# Changing an antibody Fv against a Dyadobacter response regulator receiver domain

The binder covers a largely hydrophobic helical face of the target, together with the polar loops beside it. The target is a response regulator receiver domain-containing protein from Dyadobacter, and the binder is an antibody Fv. All structures and binding effects here come from computation, not from experiment.

Target: MKIPPFEVAIVDDNALVRHATRYMLSNNNINIAFEAENGQDCIEKMQQSSQKPDIIVLDMEMPIMTGFQAAVILKKNWPLTKIIAFSGRDDSESIRDILAAGADFFLSKHSEPAAFISLVRSASGLV

Starting binder: VH: QVQLVQSGGEVKKPGASVKVSCKASGYTFTSYDISWVRQAPGQGLEWMGWINPSSGSTKYAQKVQGRVSMTIDTHTSTANMELRSLRSDDTAVYYCAKNGSKYEWNFFNDGIGVWGQGTTVTVSS VL: DVVMTQSPLSLPVTLGQPASISCRSSQSLLFIENINFLSWFQQRPGQSPRRLIYKGSNRASGVPDRFSGSGSGTDFTLKISRVEAEDVGVYYCMQYYDSPRTFGGGTKVEIK

Backbone model:
């Protein structure tokens, strides 16, 4: 029996964060659909792909197009793709704003690394 | 020079509360999380939780959840930990400690770095 | 919770000889490549803990080069190449990969 692969896109303007995220996903046998450097790059890659990622790990504070702006567009155009907002702003007001923008889950950049993998696996079980 | 200076020791009765303060200097206080760790007499170290000084966001160890409050005063660069409903097994030295990294997800996470001098809390009837 | 198991609990050593302390984690602490979210602390009698090693093998500023950390994943070692009198105390490993952060039970180093 083949288990359908699920795929994660990484969207973050910081190359070191993308590298760490890629490594954590790959080391845990989680496939990477694509990487994007900003919200606009992410939207373009979504438009070009025939197979959409199951999960987008989306940095909220990016130049050109913010994660807030991207989340609105992503949820409108590809509502089946889950969005994990990945933010250094973790006060309750910021979390409410991020979820209101269309993120399905929130993860603080202050969280210990195990929280990231646990959340990705939990979110993939719903897809 | 990074330094964490804690409040003086306290003797409390069971059922009381204690508040331990931790004044930071030598770095940008709001850029690094503060952990609280305790050590019962003759025993090892037990992590109690952390607080993000820029947001006030906290994570508490399950064992103290419901009895602990960690707060920040950015004007005085002071972290506070309050432990309520004290029991005799809360007798310990309480430490604050600065996280060694900023809140960015990257290779630079150093865990717990600089420690305060400790505050002895004795709970006895 | 991640369980950290140290051995030995007590380590009598001869001045000038090497010492080795083991720490085992109930789950992998590997973040990426050779970076493991494991620290070693020294607590001298009557003092607060002092960081010796972070990220599994990085020596903290001001720590003598006779201290070194090694290992990866679940098995870690702190080595003292030549024990000095000032090295007496209790040594703790700590993981910071998962919440809650957890410590080993400690290893008491004493001069025989």
């Amino acid at each position: 029996m083949k288990i359908p692969p699920f795929e994660v896109a990484i969207v973050d303007d910081n190359a070191l964060v993308r590298h760490a995220t890629r490594y954590m996903l790959s080391n845990n046998n989680i496939n990477i659909a694509f990487e994007a450097e900003n919200g606009q790059d992410c939207i373009e890659k979504m438009q070009q792909s025939s197979q959409k990622p199951d999960i987008i790990v989306l940095d909220m504070e990016m130049p050109i197009m913010t994660g807030f702006q991207a989340a609105v567009i992503l949820k409108k155009n590809w509502p089946l793709t889950k969005i994990i907002a990945f933010s250094g702003r973790d006060d309750s007001e910021s979390i409410r704003d991020i979820l209101a923008a269309g993120a399905d889950f929130f993860l603080s950049k202050h969280s210990e690394p195990a929280a990231f993998i646990s959340l990705v696996r939990s979110a993939s079980g719903l897809v | 020079q990074v330094q964490l200076v804690q409040s003086g020791g306290e003797v409390k009765k069971p059922g009381a509360s204690v508040k331990v303060s931790c004044k930071a200097s030598g770095y940008t206080f709001t850029s690094y999380d503060i952990s609280w760790v305790r050590q019962a007499p003759g025993q090892g170290l037990e992590w109690m939780g952390w607080i993000n000084p820029s947001s006030g966001s906290t994570k508490y160890a399950q064992k103290v959840q419901g009895r602990v409050s960690m707060t920040i005063d950015t004007h005085t660069s002071t972290a506070n930990m309050e432990l309520r409903s004290l029991r005799s097994d809360d007798t310990a030295v309480y430490y604050c400690a600065k996280n060694g990294s900023k809140y960015e997800w990257n290779f630079f996470n150093d865990g717990i770095g600089v420690w305060g001098q400790g505050t002895t809390v004795t709970v006895s009837s | 919770d991640v369980v950290m198991t140290q051995s030995p609990l007590s380590l009598p050593v001869t001045l000038g000889q090497p010492a080795s302390i083991s720490c085992r984690s109930s789950q992998s602490l590997l973040f990426i490549e050779n970076i493991n979210f494991l620290s070693w602390f020294q607590q001298r009698p009557g003092q607060s803990p002092r960081r010796l090693i972070y990220k599994g093998s990085n020596r903290a500023s001001g720590v003598p080069d006779r201290f070194s950390g090694s290992g990866s994943g679940t098995d870690f070692t702190l080595k003292i190449s030549r024990v000095e009198a000032e090295d007496v105390g209790v040594y703790y490993c700590m993981q910071y990969y998962d919440s809650p952060r957890t410590f080993g039970g400690g290893t008491k180093v004493e001069i025989k």

Numbering runs sequentially along each chain rather than following an antibody scheme. Binder residues are marked VH or VL, and unmarked residues are the target's. Each mutant is built on the baseline, the best design so far, and compared with it.

## Histidine in place of VH Asp33, isoleucine in place of VL Tyr97

VH Asp33 hydrogen-bonds to His110. VL Tyr97 rests against Met24, Pro113 and Ala114, with a backbone hydrogen bond to Ala114. One would expect this mutant to bind much more weakly. No reliable pose emerges, and either the lost carboxylate or the lost ring could be responsible.

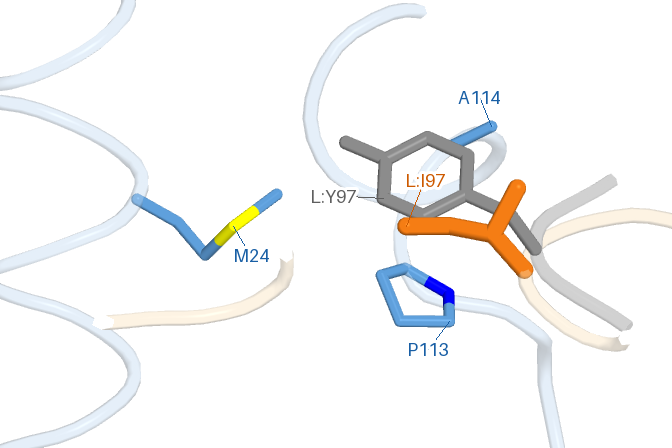
Isoleucine in place of VL Tyr97 near Met24, Pro113 and Ala114, with old side chains gray, new ones orange and target residues blue in all close-ups. In every panel, a dashed line is a polar contact in that particular model; only those that persist from model to model count as bonds in the text.

## Tryptophan in place of VH Phe107

VH Phe107, in CDR-H3, lies against the helix residues Leu16 and His19. The predicted call is enhanced binding, and this mutant becomes the baseline. Tryptophan keeps both contacts and adds Ala20, probably because its larger ring covers more of the helix.

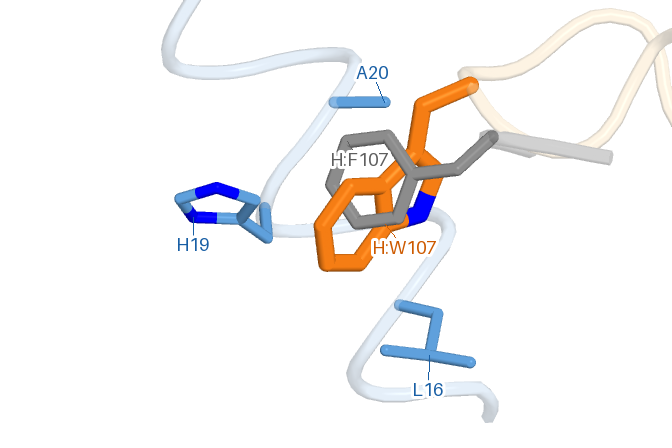
Tryptophan in place of VH Phe107, with Leu16, His19 and Ala20.

## Leucine in place of VL Ile32, asparagine in place of VL Ser99

VL Ile32 contacts Tyr23, while VL Ser99 only grazes Glu112. The computed effect on binding is strongly detrimental. Both changes look mild, but the complex cannot be modelled with confidence, so the cause stays open.

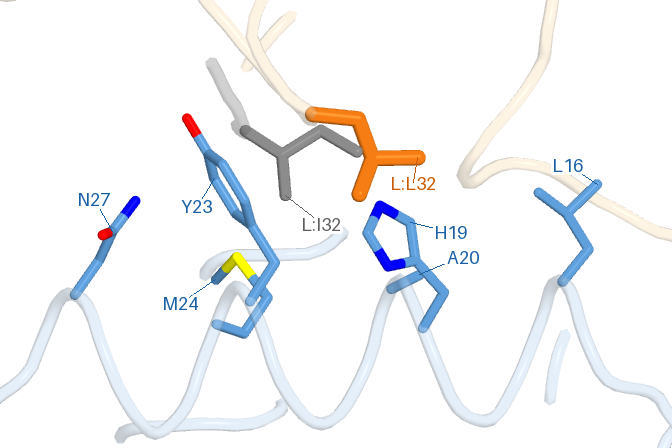
Leucine in place of VL Ile32, with target residues including Ala20, Tyr23 and Met24.

## Methionine in place of both VH Trp105 and VH Asn106

VH Trp105 sits against Thr21, Phe86 and Lys109, and VH Asn106 just brushes Leu16, Val17 and Ala20. Together the changes push predicted binding upward, and both enter the baseline.

VH Met105 contacts Val17, Phe86 and Lys109. VH Met106 forms a backbone-to-backbone hydrogen bond with Lys109 and lies along His110, Ser111 and Glu112. VH Trp107 now reaches Met24, VH Lys59 makes a salt bridge with Glu112, and VH Tyr103 hydrogen-bonds to His110. Hydrogen bonds from VH Asp33 to His110, VH Trp50 to Glu112 and VH Asn52 to Asp90 disappear. The flexible methionines may let CDR-H3 settle differently, though neither can be credited alone.

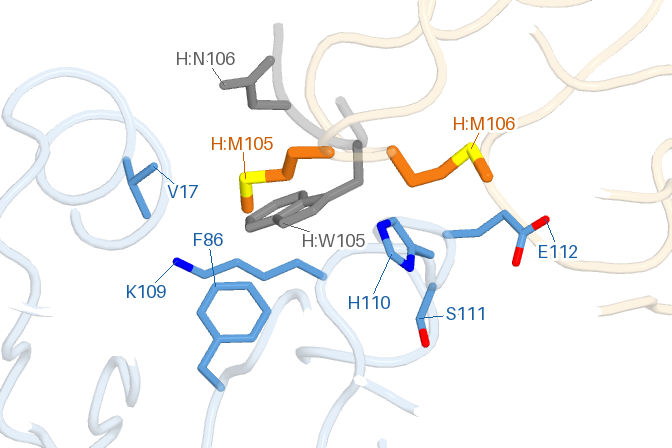
Methionine in place of VH Trp105 and VH Asn106, with Val17, Phe86 and Lys109 through Glu112.

## Tryptophan in place of VH Met105, phenylalanine in place of VL Ile32

VH Met105 touches Val17, Phe86 and Lys109, and VL Ile32 now touches Ala20 and Tyr23. If the binder takes on these changes, its engagement will likely be severely impaired. VL Phe32 adds Leu16 and His19, but VH Trp105 misses Phe86. VH Ser55 gains Asp90 and Asp91, while the VH Lys59 salt bridge and VH Tyr103 hydrogen bond vanish. The extra bulk may crowd the rearranged interface.

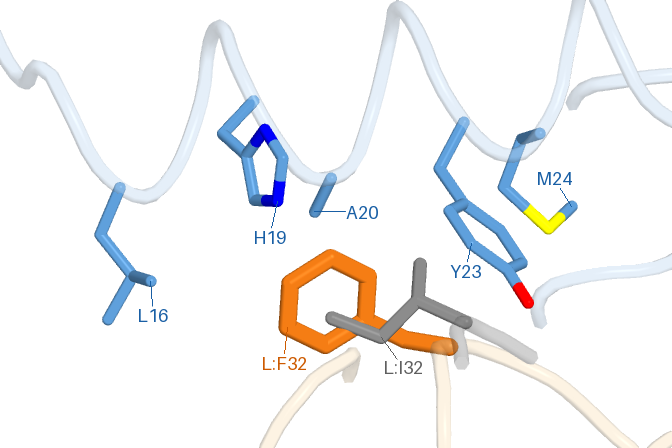
Phenylalanine in place of VL Ile32, with Leu16, His19, Ala20, Tyr23 and Met24.

## Tyrosine in place of VL Phe31, aspartate in place of VL Ser99

VL Phe31 nestles among Ala20, Met24 and Pro113, and VL Ser99 is at the fringe of Glu112. This mutant is expected to bind far less tightly, and its pose is uncertain. A hydroxyl may suit that nonpolar patch poorly, or the aspartate may repel Glu112.

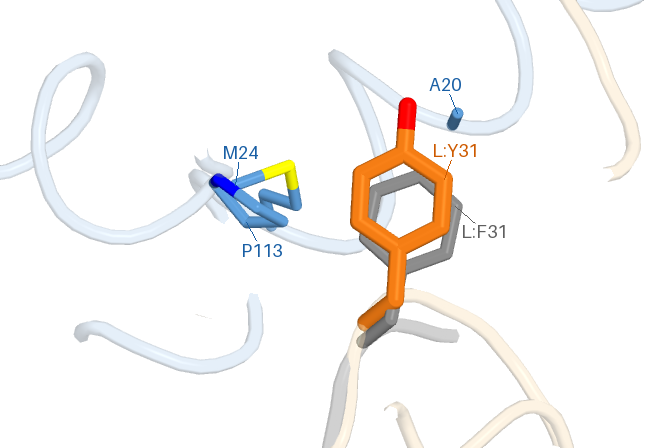
Tyrosine in place of VL Phe31, overlaid on the baseline pose with Ala20, Met24 and Pro113.

## Valine in place of VH Phe108, arginine in place of VL Tyr97

VH Phe108 covers Leu16 and Val17. VL Tyr97 lies on Pro113 and Ala114, with its backbone bond to Ala114. The prediction is sharply reduced binding, without a dependable pose. Shrinking one aromatic and replacing the other with a charge plausibly weakens two hydrophobic contacts.

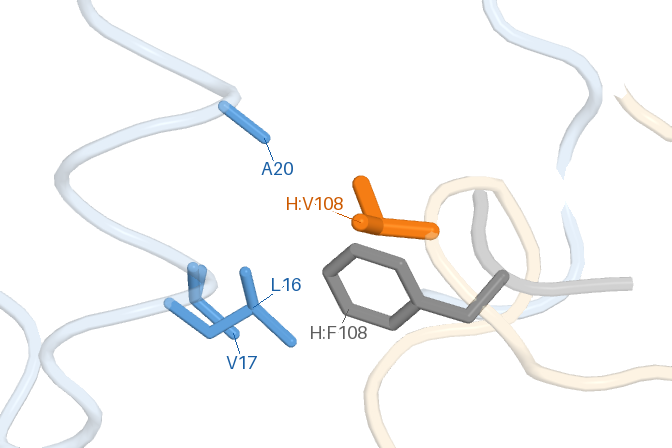
Valine in place of VH Phe108, with Leu16, Val17 and Ala20.

## Valine in place of VL Phe37, histidine in place of VL Ser99

VL Phe37 leans on Pro113, and VL Ser99 hardly meets Glu112. The modelled effect on binding is very unfavorable, with no trustworthy pose. Valine may be too short to reach the proline, although the histidine could also be at fault.

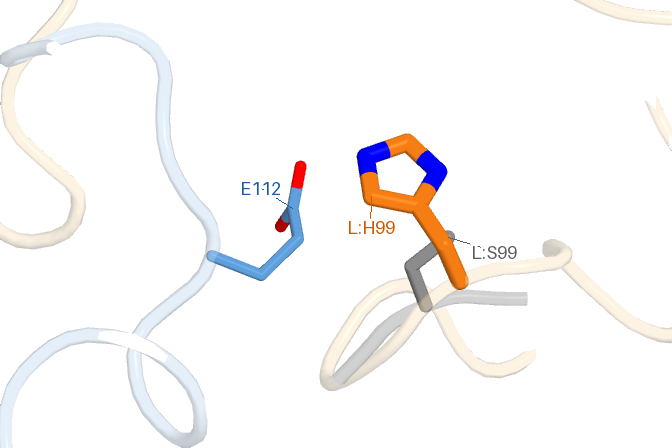
Histidine in place of VL Ser99, with Glu112.

## Tryptophan in place of VL Glu33

VL Glu33 hydrogen-bonds to His19 and lies against Tyr23, with a backbone hydrogen bond there too. This change drives predicted binding steeply downward, leaving no convincing pose. The bulky indole may not fit here, or may be unable to replace the bond to His19.

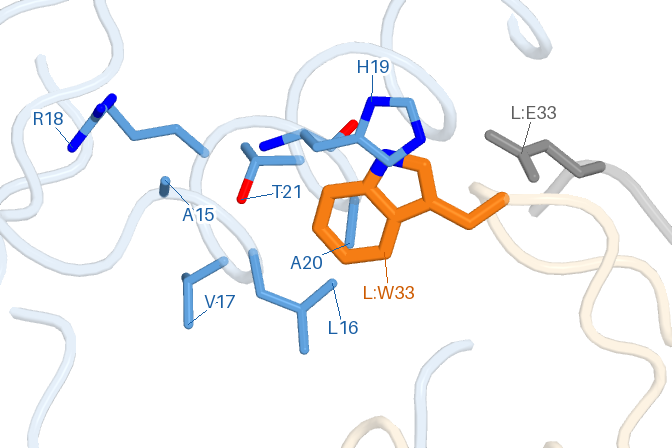
Tryptophan in place of VL Glu33, overlaid on the baseline pose with Ala15 through Thr21.

## Serine in place of VL Tyr96, lysine in place of VL Tyr97

VL Tyr96 skims Glu112 and Pro113, while VL Tyr97 sits on Pro113 and Ala114. With these changes, engagement will likely be badly impaired. No firm pose is found. Losing adjacent rings could both reshape CDR-L3 and uncover the proline.

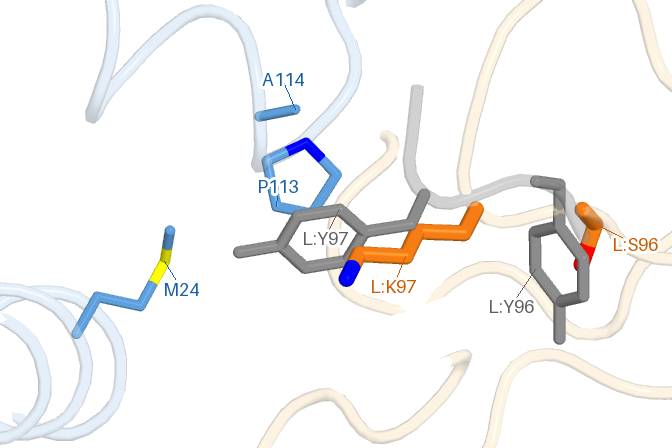
Serine in place of VL Tyr96 and lysine in place of VL Tyr97, with Met24, Pro113 and Ala114.

## Glycine in place of VH Tyr103, asparagine in place of VL Phe31

VH Tyr103 rests on His110 and hydrogen-bonds to it. VL Phe31 contacts Ala20, Met24 and Pro113. One would expect much weaker binding from this mutant. The glycine scarcely reaches His110, and the asparagine loses Ala20. VH Phe108 picks up Ala20, but VH Lys59 and VH Met106 leave Glu112, and VL Ile32 leaves Tyr23. A polar amide probably suits the hydrophobic patch poorly, and glycine may loosen CDR-H3.

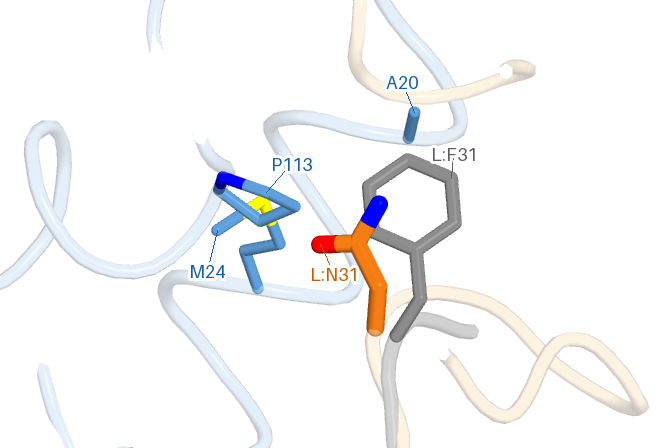
Asparagine in place of VL Phe31, with Ala20, Met24 and Pro113.

## Tyrosine in place of VH Trp107

In this baseline, VH Trp107 lies among Ala20, Thr21, Met24, Phe86, Pro113 and Phe116. The predicted call is greatly reduced binding. Tyrosine gains Val17 and a hydrogen bond to Thr21 but loses Pro113 and Phe116. VH Met106 shifts from Glu112 toward Phe86 and Phe116, and VH Tyr103 loses its bond to His110. Filling this hydrophobic pocket appears to matter more than adding a hydrogen bond.

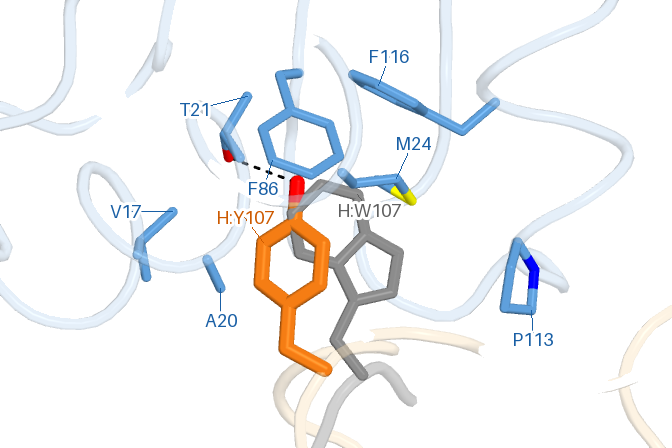
Tyrosine in place of VH Trp107, with target residues including Thr21, Phe86, Pro113 and Phe116.

## Phenylalanine in place of VL Leu30, lysine in place of VL Tyr97

VL Leu30 only grazes Asn27, whereas VL Tyr97 covers Pro113 and Ala114. The computed effect on binding is highly detrimental, and the pose is unresolved. Every mutant lacking VL Tyr97 has fared this way, which suggests its ring matters, although each carries a second change.

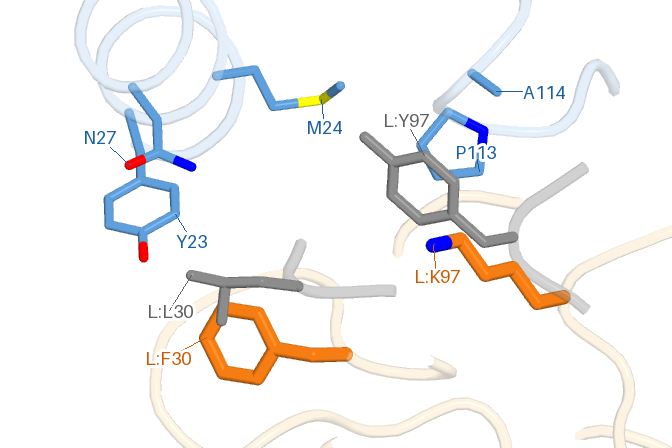
Phenylalanine in place of VL Leu30 and lysine in place of VL Tyr97, with Tyr23, Met24, Asn27, Pro113 and Ala114.

## Glutamate in place of VL Leu30

VL Leu30 sits at the edge of the interface, near Asn27. This change leaves predicted binding about where it was, and the baseline stands. Glutamate hydrogen-bonds to Tyr23 while VL Glu33 loses its bond to His19, so the two effects may cancel.

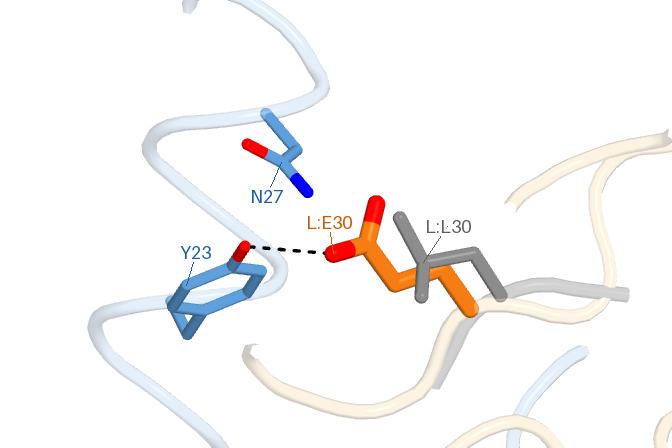
Glutamate in place of VL Leu30, with Tyr23 and Asn27.

## Tyrosine in place of VH Phe108, methionine in place of VL Tyr96

VH Phe108 lies over Leu16 and Val17, and VL Tyr96 lightly touches Glu112 and Pro113. If the binder takes on this pair, engagement will likely be impaired. VH Tyr108 stays on Leu16 and hydrogen-bonds to its backbone, but gives up Val17. VL Met96 remains marginal, and VH Ser57 gains a hydrogen bond to Asp90. The new bonds may not repay the lost nonpolar contact, or the methionine may support CDR-L3 less well.

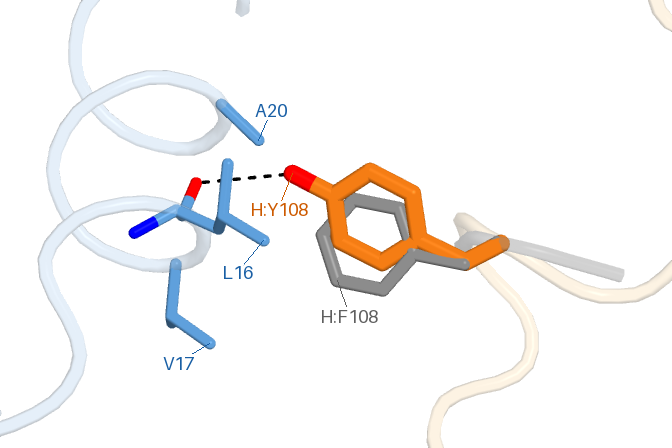
Tyrosine in place of VH Phe108, with Leu16, Val17 and Ala20.

## Leucine in place of VH Tyr103

VH Tyr103 meets His110 through both packing and a hydrogen bond. The mutant is expected to bind about as tightly as the baseline, which stays. Leucine makes no consistent target contact, so the tyrosine's hold on His110 seems dispensable. The earlier loss with glycine here therefore more likely reflects loop flexibility or the accompanying change at VL Phe31.

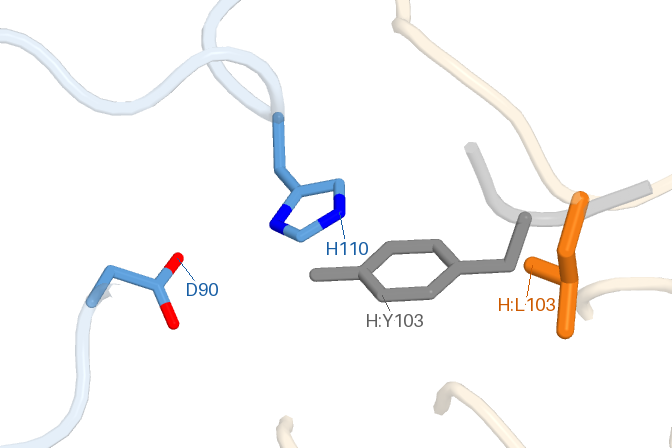
Leucine in place of VH Tyr103, with Asp90 and His110.

## Phenylalanine in place of VH Ser57, tyrosine in place of VL Glu33

VH Ser57 just brushes Asp90. VL Glu33 hydrogen-bonds to His19 and contacts Tyr23, including through a backbone bond. The prediction is enhanced binding, and both changes are kept.

VH Phe57 spreads over Asp90, Ile95 and Ser108. VL Tyr33 rests against Leu16 and His19 and preserves a hydrogen bond to His19, which may be what sets it apart from tryptophan. VH Asp33 regains His110 and VH Trp50 bonds to Glu112 again, while VH Lys59 and VH Tyr103 release those residues. Both rings plausibly bury extra surface, but their contributions cannot be separated.

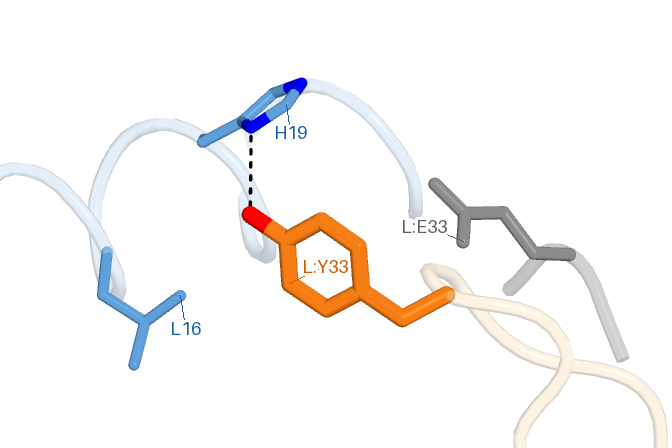
Tyrosine in place of VL Glu33, with Leu16 and His19.

## The resulting design

The best design carries VH Phe57, VH Met105, VH Met106, VH Trp107 and VL Tyr33. It is predicted to bind far better than the starting binder, through a confidently modelled interface.

Sequence: VH: QVQLVQSGGEVKKPGASVKVSCKASGYTFTSYDISWVRQAPGQGLEWMGWINPSSGFTKYAQKVQGRVSMTIDTHTSTANMELRSLRSDDTAVYYCAKNGSKYEMMWFNDGIGVWGQGTTVTVSS VL: DVVMTQSPLSLPVTLGQPASISCRSSQSLLFIYNINFLSWFQQRPGQSPRRLIYKGSNRASGVPDRFSGSGSGTDFTLKISRVEAEDVGVYYCMQYYDSPRTFGGGTKVEIK

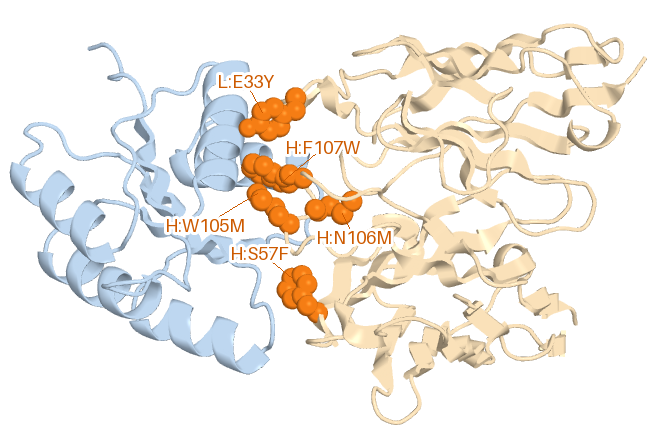
The final complex, with the target pale blue, the binder pale orange and side chains that differ from the start as orange spheres.

## What this target wants from a binder

The predictions favor a large aromatic in the pocket lined by Ala20, Thr21, Met24, Phe86, Pro113 and Phe116. The clearest evidence is at VH position 107, where tryptophan beats phenylalanine and tyrosine in single changes. Next to it, the flexible pair VH Met105 and VH Met106 follows Val17, Phe86 and the Lys109 loop.

They also favor hydrophobic cover around that pocket, though this evidence comes from paired changes. VH Phe108, VL Phe31 and VL Ile32 cover the helix from Leu16 to Met24, VL Phe37 and VL Tyr97 cover Pro113, and VH Phe57 reaches Ile95.

Polar target residues keep polar partners in the best design. VH Asp33 bonds to His110, VH Asn52 to His110 and Asp90, VH Ser55 to Asp90, VH Trp50 and VL Arg101 to Glu112, and VL Tyr33 to His19. VL position 30 tolerates glutamate and VH position 103 tolerates leucine, without predicted gain.

The predictions argue against tryptophan at VL position 33 and against making the aromatics on nonpolar patches smaller, more polar or charged, even when a hydrogen bond is gained. Replacing VL Ser99 also calls for caution, since every such mutant fares poorly, though always alongside another change.